# Fitting a nanobody to LolA

The starting design is a 125-residue nanobody modelled against LolA, an outer membrane lipoprotein carrier protein from Synechococcales.

Target sequence: MSRALRASLVSLLLGSALALPLSGRAVTQAPFDLSERLETALNQSEGNVAALKSLFTPEQFAGLEERYRLFSSRFPQLNWSVRPGTATSDGRSTMQISVSGRRQQDGLSYSFYANQRLAVTTDSGLITNQEILSDQSVMTTAKESLPISLLIPDSVLTGSRYDVDVVVDKPLGDALLAGGLIALTPEQVLGQESPDIQLQPLGGGGLFKSVQAPFQPGIQTWAALLVHPEGVVSVSKQVRVVDDKRQLQP

Starting nanobody: QVQLQESGGGLVQAGGSLRLSCAASGRTDSLAIVGWFRQAPGKEREFVATIVKIGSITYYTDSVKGRFTISRDNAKNTVYLQMNSLKPDDTAVYYCAADEKVSIFSFSREAYDYWGQGTQVTVSS

Backbone model:
Amino acid sequence: MSRALRASLVSLLLGSALALPLSGRAVTQAPFDLSERLETALNQSEGNVAALKSLFTPEQFAGLEERYRLFSSRFPQLNWSVRPGTATSDGRSTMQISVSGRRQQDGLSYSFYANQRLAVTTDSGLITNQEILSDQSVMTTAKESLPISLLIPDSVLTGSRYDVDVVVDKPLGDALLAGGLIALTPEQVLGQESPDIQLQPLGGGGLFKSVQAPFQPGIQTWAALLVHPEGVVSVSKQVRVVDDKRQLQP
Amino acid sequence: QVQLQESGGGLVQAGGSLRLSCAASGRTDSLAIVGWFRQAPGKEREFVATIVKIGSITYYTDSVKGRFTISRDNAKNTVYLQMNSLKPDDTAVYYCAADEKVSIFSFSREAYDYWGQGTQVTVSS
Repeated sequence: MSRALRASLVSLLLGSALALPLSGRAVTQAPFDLSERLETALNQSEGNVAALKSLFTPEQFAGLEERYRLFSSRFPQLNWSVRPGTATSDGRSTMQISVSGRRQQDGLSYSFYANQRLAVTTDSGLITNQEILSDQSVMTTAKESLPISLLIPDSVLTGSRYDVDVVVDKPLGDALLAGGLIALTPEQVLGQESPDIQLQPLGGGGLFKSVQAPFQPGIQTWAALLVHPEGVVSVSKQVRVVDDKRQLQP
Repeated sequence: QVQLQESGGGLVQAGGSLRLSCAASGRTDSLAIVGWFRQAPGKEREFVATIVKIGSITYYTDSVKGRFTISRDNAKNTVYLQMNSLKPDDTAVYYCAADEKVSIFSFSREAYDYWGQGTQVTVSS
């Protein structure tokens, strides 16, 4: 019963989380109004996804409806913003997608903010391929923002070491801070499930971890939970693991 | 595998105090968080206070801050809610709840797997 309502750590998966960079050269420019059309479609209420579906081929839309409906049901007051971004080095058009929202439950207010850089390829005005180049989210119960810096790279090479740092930017003194950090499985990301994160006291003002990237290309998603007397903060961040240095700065 | 038993409810005049107790039994070592919720007649069950085991970090809903104090006695596996300066609006059935996980939703009743049966608190004017 209550487990379905516990799912809340959400990566914004407008594209397929399983998508890898395109093979070959996708140099087709997106229609100039694609960002405006996507923003309008995302801001439609009540789970009516017809406008959203109309922007994608069926293959690229697969699974997106379920994720969008689930996310929208959890945050009835969402505000999406979509702006054109700088093209990738291989010529793909990009969009910067952000969303903010509020949820009232059991007398408490939750605030959510997420942003994503999405690369797309279009044909005849439809998105025929998509890749999430960066993705991060923050959810909090704090009335005043606990300032957090996510010092986690968007992309790393296979087999390399990289840092996963979640830094509280406010001095805490003899802080009552606890937290934990975990890598999510692809299933946890797609299912929008809150992971079981083991907590520890945090004396150094954050979470600091050095990790080795997998030896195969793919996606790592990190989730952190910070527990502080002023509120709880949940964050997520995607890391692309790539085997070609040209993909580090798409 | 965890049982929670509340005690300490009753009738009290406005301005008075009560202390609620929540005794946990069973596999209590796995509990990460314990909280109090309340339900007034005709209203939905709402969050009151919670205490996270790691660091004994506490949270309160705004309407009880400064008046209520949640605390934990590890030796007795018991969590207390000290309620001072009680108001008629505090009249409700108070429920103890516990869970093995802490999440962003730990202020929502849906985040808790274990519940007590509730204890009535009545504050007369």

The binder's CDR2 loop rests near target Val227, while CDR3 lays hydrophobic side chains across strands bearing target Met139 and Val232. CDR3 also forms salt bridges with target Arg3, Arg6 and Asp106. Numbering is sequential along each chain, with no antibody scheme.

All structures and outcomes here come from computation, not from an assay. Each variant is built on and compared with the baseline, the best design so far.

## CDR3 and its CDR2 neighbours

Binder Phe105 touches target Ala7, Ser8, Tyr110 and Met139. Does Phe105 to Tyr loosen the predicted hold? No, it becomes firmer, and this variant is the new baseline. Tyrosine keeps Met139 and trades the others for target Leu5 and Arg6, so its hydroxyl may favor a position nearer that helix.

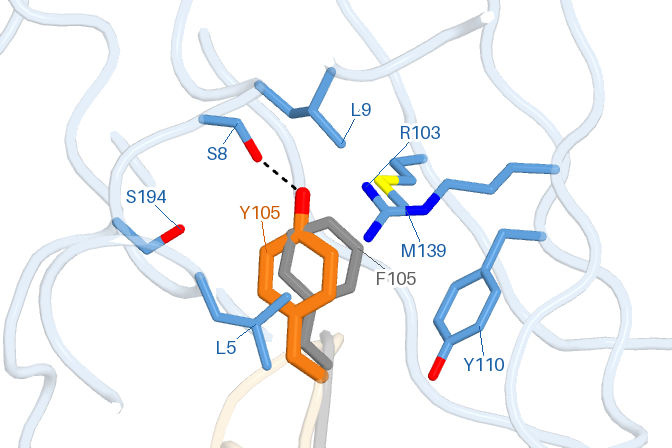
Phe105 to Tyr, with the old side chain gray, the new one orange, and target residues including Leu5, Tyr110 and Met139 blue. The close-ups each come from a single predicted structure, whose polar contacts are dashed; a bond that most other predictions lack is treated as absent in the text.

Binder Ile54 nestles against target Ala178, Leu199, Gln200 and Pro201, while Asp113 grazes target Ser2. Gain, loss or no change from Ile54 to Trp with Asp113 to Ser? A predicted loss. Tryptophan retains only Pro201, and serine finds no lasting partner. The indole may be too bulky, though either mutation could be responsible.

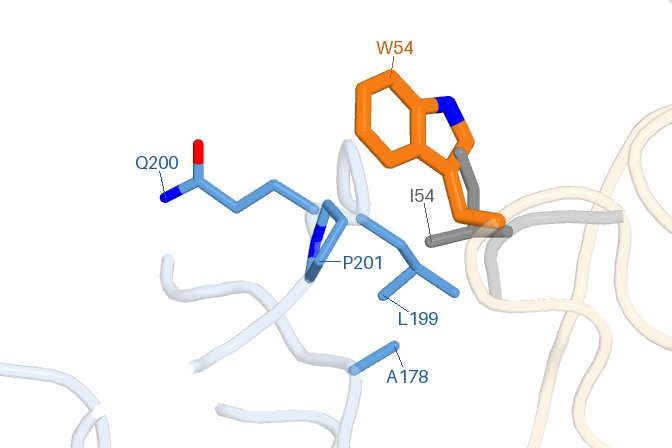
Ile54 to Trp beside target Ala178, Leu199, Gln200 and Pro201.

Binder Arg109 holds target Asp106 through a salt bridge and a backbone hydrogen bond. Is the Arg109 to Val variant a better binder than the baseline? No, it is predicted to be poorer. Valine only brushes Asp106. Losing the charge pair probably matters in this baseline, despite a salt bridge gained between binder Asp113 and target Arg3.

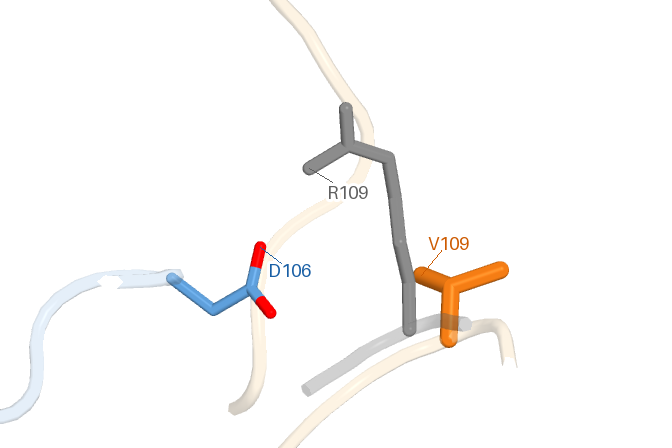
Arg109 to Val beside target Asp106.

Binder Val52 touches target Val227, Lys101 lies by target Asp196 and Arg6, and Ile104 spans the target strands around Met139 and Val232. Good or bad for binding: Val52 to Ala, Lys101 to Thr and Ile104 to Val? Very bad, by prediction. No reliable pose emerges, so contacts cannot explain it, though trimming three contacting side chains may remove too much packing.

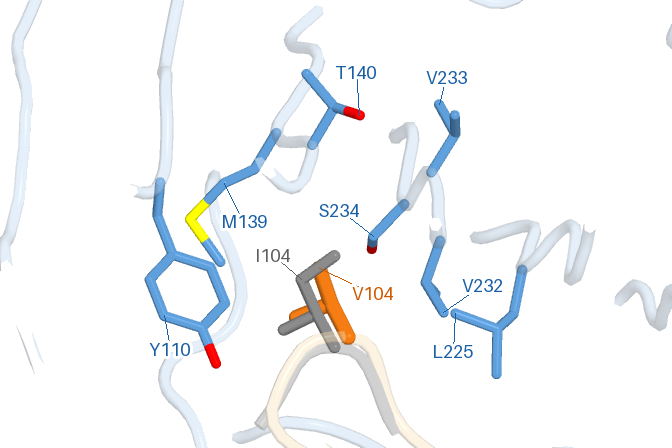
Ile104 to Val among target Tyr110, Met139, Val232 and Ser234.

## The strands beneath CDR3

Binder Ile104 still covers those strands and target Tyr110, whereas binder Ser56 has no stable contact. With Ser56 to Asp and Ile104 to Pro, would binding suffer? No, it is predicted to improve, and both mutations enter the baseline. Proline touches target Met139, Val232 and Ser234 and makes a backbone hydrogen bond to Thr141, while binder Lys101 bonds to the backbone of target Ser194. Proline's ring may fix the loop in a useful shape. Asp56 has no steady partner, but its contribution cannot be excluded.

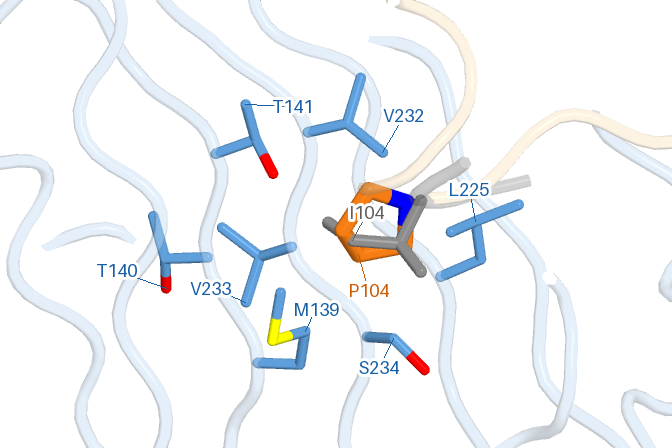
Ile104 to Pro among target Met139, Thr141, Val232 and Ser234.

Binder Ser106 has no persistent contact. Is Ser106 to Phe affinity-enhancing, affinity-reducing or affinity-neutral? Neutral, as computed, so the baseline stands. The ring covers target Leu108, Thr141 and Val232, but binder Phe107 leaves Val232 and meets target Gln105 and Tyr110. One ring may largely be taking over the other's job.

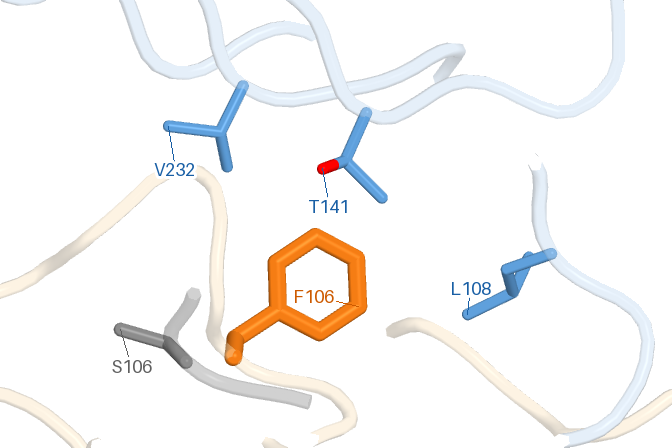
Ser106 to Phe beside target Leu108, Thr141 and Val232.

Binder Tyr105 touches target Leu5, Arg6 and Met139, while binder Ser106 and, by now, Arg109 lack steady partners. Do Tyr105 to Leu, Ser106 to Phe and Arg109 to Pro reduce the hold? No, the modelled hold tightens, and all three are carried forward. Leu105 meets target Tyr110 and Met139, Phe106 covers target Leu108, Thr141 and Val232, and Pro109 skims target Met1. Binder Asp62 also gains a backbone hydrogen bond with target Asp106. Since Phe106 alone is neutral, the benefit probably comes from the other mutations or the combination.

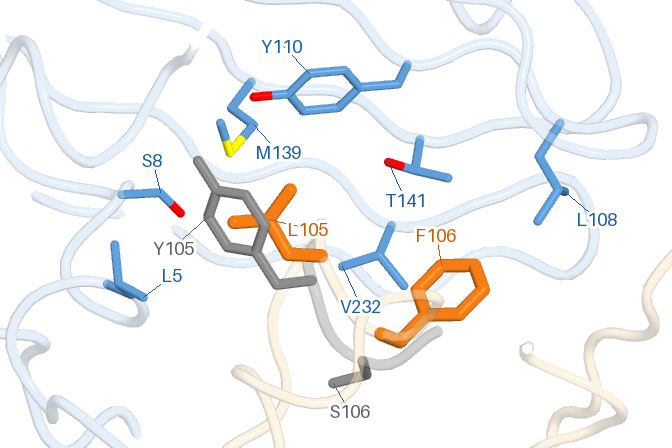
Tyr105 to Leu and Ser106 to Phe among target Leu108, Tyr110, Met139 and Val232.

## Around the target's N-terminal helix

Binder Glu110 leans on target Leu5, while binder Lys53 and Glu100 make no lasting contact. Gain, loss or no change from Lys53 to Arg, Glu100 to Val and Glu110 to Asp? Essentially no predicted change, so none is kept. Asp110 retains Leu5, Arg53 stays free and Val100 just reaches target Asp196, suggesting that little of importance moves.

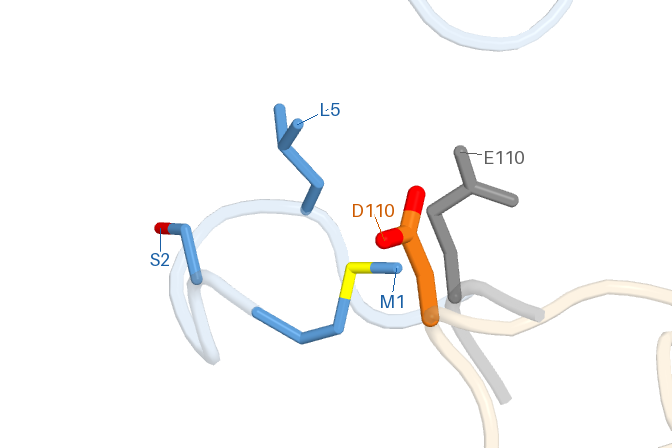
Glu110 to Asp near target Met1, Ser2 and Leu5.

Binder Leu105 sits on target Tyr110 and Met139, while Thr58 grazes target Pro229 and Tyr112 grazes target Met1. Do Thr58 to Ser, Leu105 to Thr and Tyr112 to Phe make a better binder? No, the prediction is poorer. Thr105 loses Met139, Ser58 loses its contact and Phe112 brushes target Arg6. Small, polar threonine may cover the hydrophobic patch less well, although binder Tyr59 also loses its hydrogen bond to target Gly231.

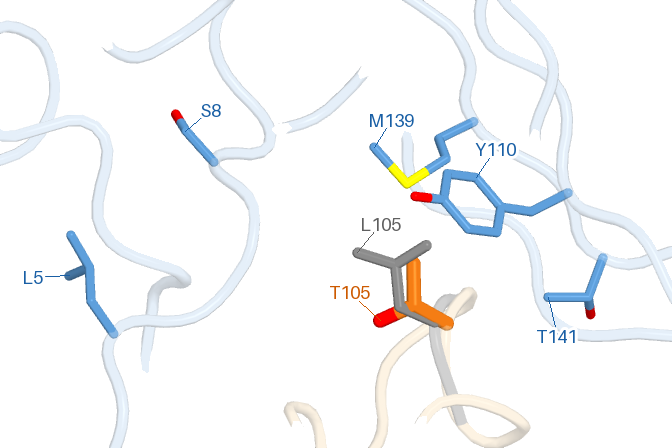
Leu105 to Thr near target Tyr110, Met139 and Thr141.

Back at the baseline, binder Lys53 is unengaged and Glu110 touches target Leu5. Good or bad for binding: Lys53 to Arg with Glu110 to Asp? Neither, by prediction, and the pair is set aside. Arg53 again finds no partner, and Asp110 only skims target Met1 and Arg6. Both mutations preserve charge, which may explain the tolerance.

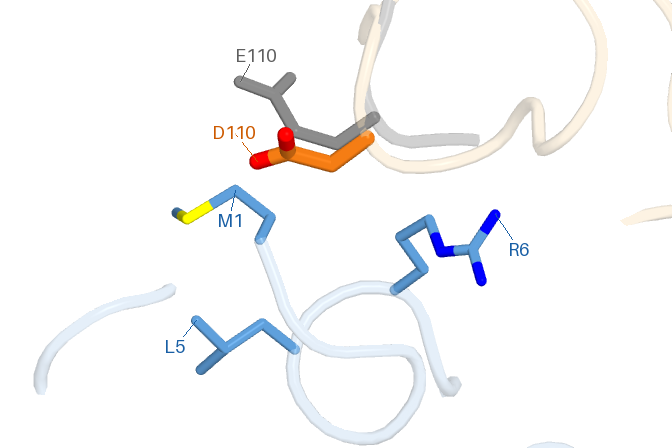
Glu110 to Asp near target Met1, Leu5 and Arg6.

If binder Glu110 to Asp alone shortened the side chain resting on target Leu5, would binding suffer? No, it is expected to hold steady, and Glu110 stays. Aspartate touches target Met1 and makes a backbone hydrogen bond to Arg6, apparently an even trade.

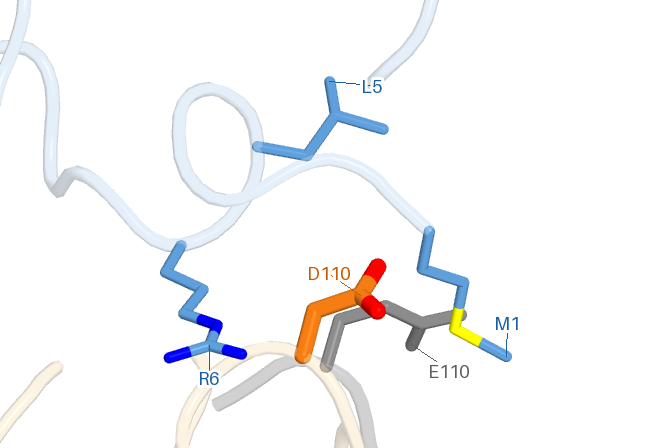
Glu110 to Asp with target Met1, Leu5 and Arg6 alongside.

Binder Asp99 and Asp113 both form salt bridges with target Arg6, which binder Ala111 lightly touches. Do Asp99 to Trp, Ala111 to Glu and Asp113 to Tyr enhance affinity, reduce it or leave it alone? They sharply reduce predicted affinity. The pose shifts, Trp99 has no stable partner, and Tyr113 merely grazes target Met1 and Ser2. Losing both salt bridges is the likely cause, and Glu111, hardly reaching Arg6, does not replace them.

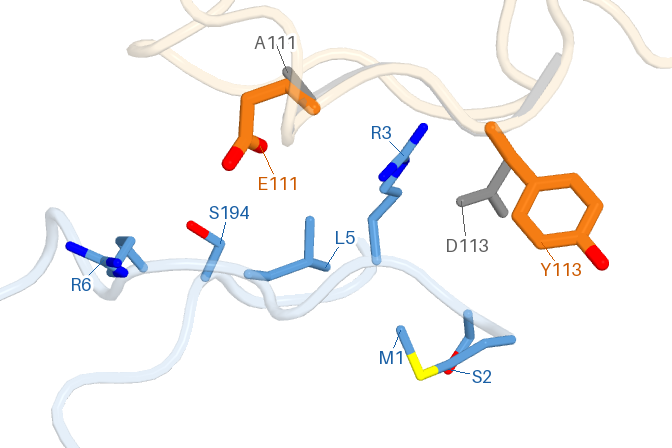
Asp113 to Tyr and Ala111 to Glu near target Met1, Ser2 and Arg6, with the old binder overlaid on the new pose.

## Across the strands to CDR2

Binder Phe107 contacts target Gln105, Tyr110 and Thr141, and Ala111 brushes target Arg6. Do Phe107 to Ile and Ala111 to Gly weaken the hold? No, the computed hold is about the same, and the baseline stays. Isoleucine swaps Tyr110 for target Leu108, while glycine has no firm contact. An aromatic ring seems dispensable here.

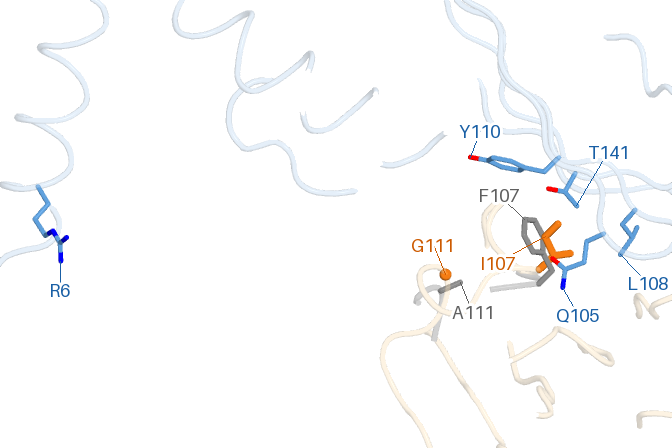
Phe107 to Ile and Ala111 to Gly near target Arg6, Gln105, Leu108 and Thr141.

Binder Pro104 hydrogen-bonds through its backbone to target Thr141, and Phe106 covers target Leu108, Thr141 and Val232. Gain, loss or no change from Pro104 to Ile with Phe106 to Ala? A large predicted loss. Isoleucine recovers its broad packing but lacks the hydrogen bond, and alanine loses the ring's contacts. Loop shape and hydrophobic coverage may both suffer, and their shares cannot be separated.

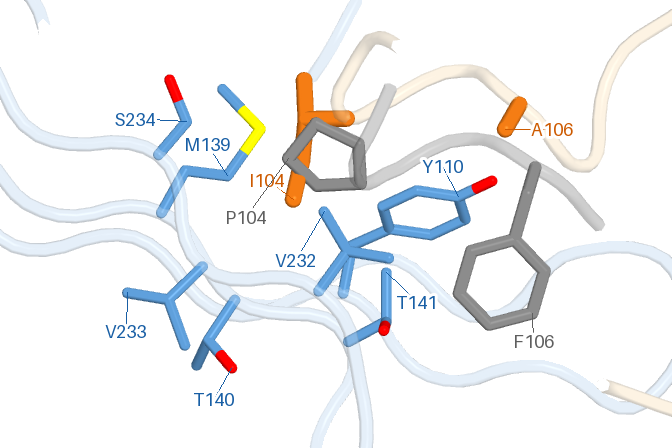
Pro104 to Ile and Phe106 to Ala among target Tyr110, Met139, Thr141 and Val232.

Binder Ile54 fits against target Ala178 and Leu199 through Pro201, while Tyr59 hydrogen-bonds to the backbones of target His228 and Gly231. Is the variant with Ile54 to Leu and Tyr59 to Thr a better binder? No, it is predicted to be far poorer. There is no trustworthy pose to inspect. Threonine is probably too short for tyrosine's bonds, and leucine's different branching may add to the cost.

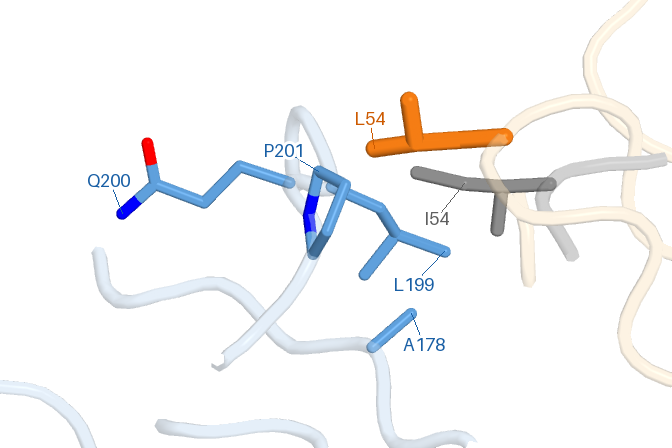
Ile54 to Leu beside target Ala178, Leu199, Gln200 and Pro201.

Besides making those bonds, binder Tyr59 rests on target Val232, as does binder Phe106. Good or bad for binding: Tyr59 to Leu with Phe106 to Glu? Very bad, as modelled. Leucine touches target Pro229 and Gly231 but has no hydroxyl to offer. Glutamate bonds to target Thr141, while binder Pro104 loses its own bond there. The missing bonds and a charge against nonpolar Val232 are both plausible causes.

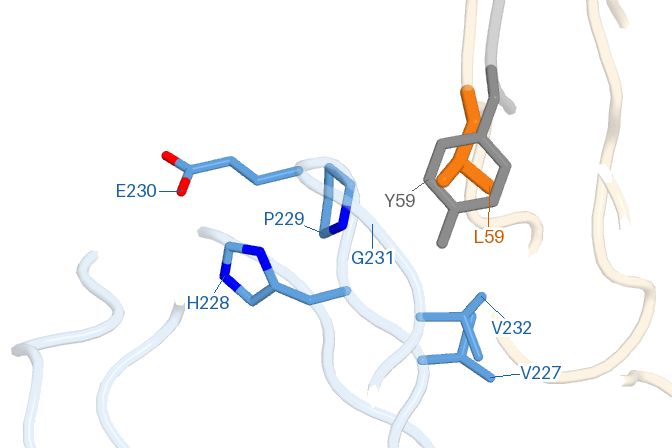
Tyr59 to Leu near target His228, Pro229, Gly231 and Val232.

## The whole interface

The best design carries Ser56 to Asp, Ile104 to Pro, Phe105 to Leu, Ser106 to Phe and Arg109 to Pro. It has a confident pose and is predicted to bind far better than the start.

Final nanobody: QVQLQESGGGLVQAGGSLRLSCAASGRTDSLAIVGWFRQAPGKEREFVATIVKIGDITYYTDSVKGRFTISRDNAKNTVYLQMNSLKPDDTAVYYCAADEKVSPLFFSPEAYDYWGQGTQVTVSS

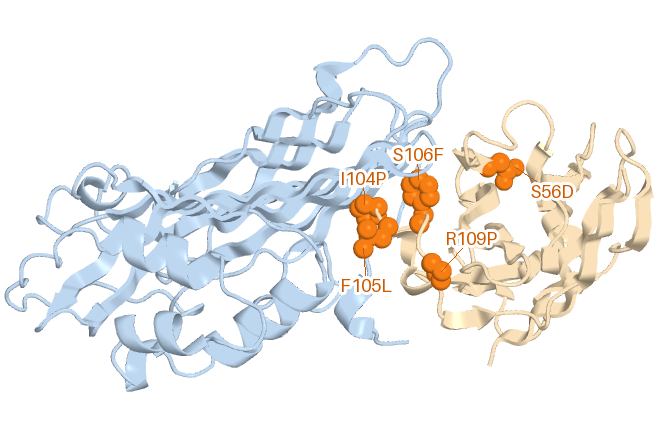
The final complex, with the target pale blue, the binder pale orange and side chains that differ from the start as orange spheres.

The predictions favor a hydrophobic CDR3 stretch over the target's strands: proline at binder position 104, leucine at 105, phenylalanine at 106, and phenylalanine or isoleucine at 107. In CDR2 they favor isoleucine at 54 and a tyrosine at 59 that reaches the target backbone. They also favor acids at binder positions 99 and 113, facing target Arg6, while positions 53 and 110 tolerate swaps that preserve charge.

They disfavor shrinking several contacting side chains together, putting polar or charged residues on the hydrophobic patch, and removing the partners of Arg6. Most of these preferences come from combined mutations, so they are firmer for the groups than for any single residue.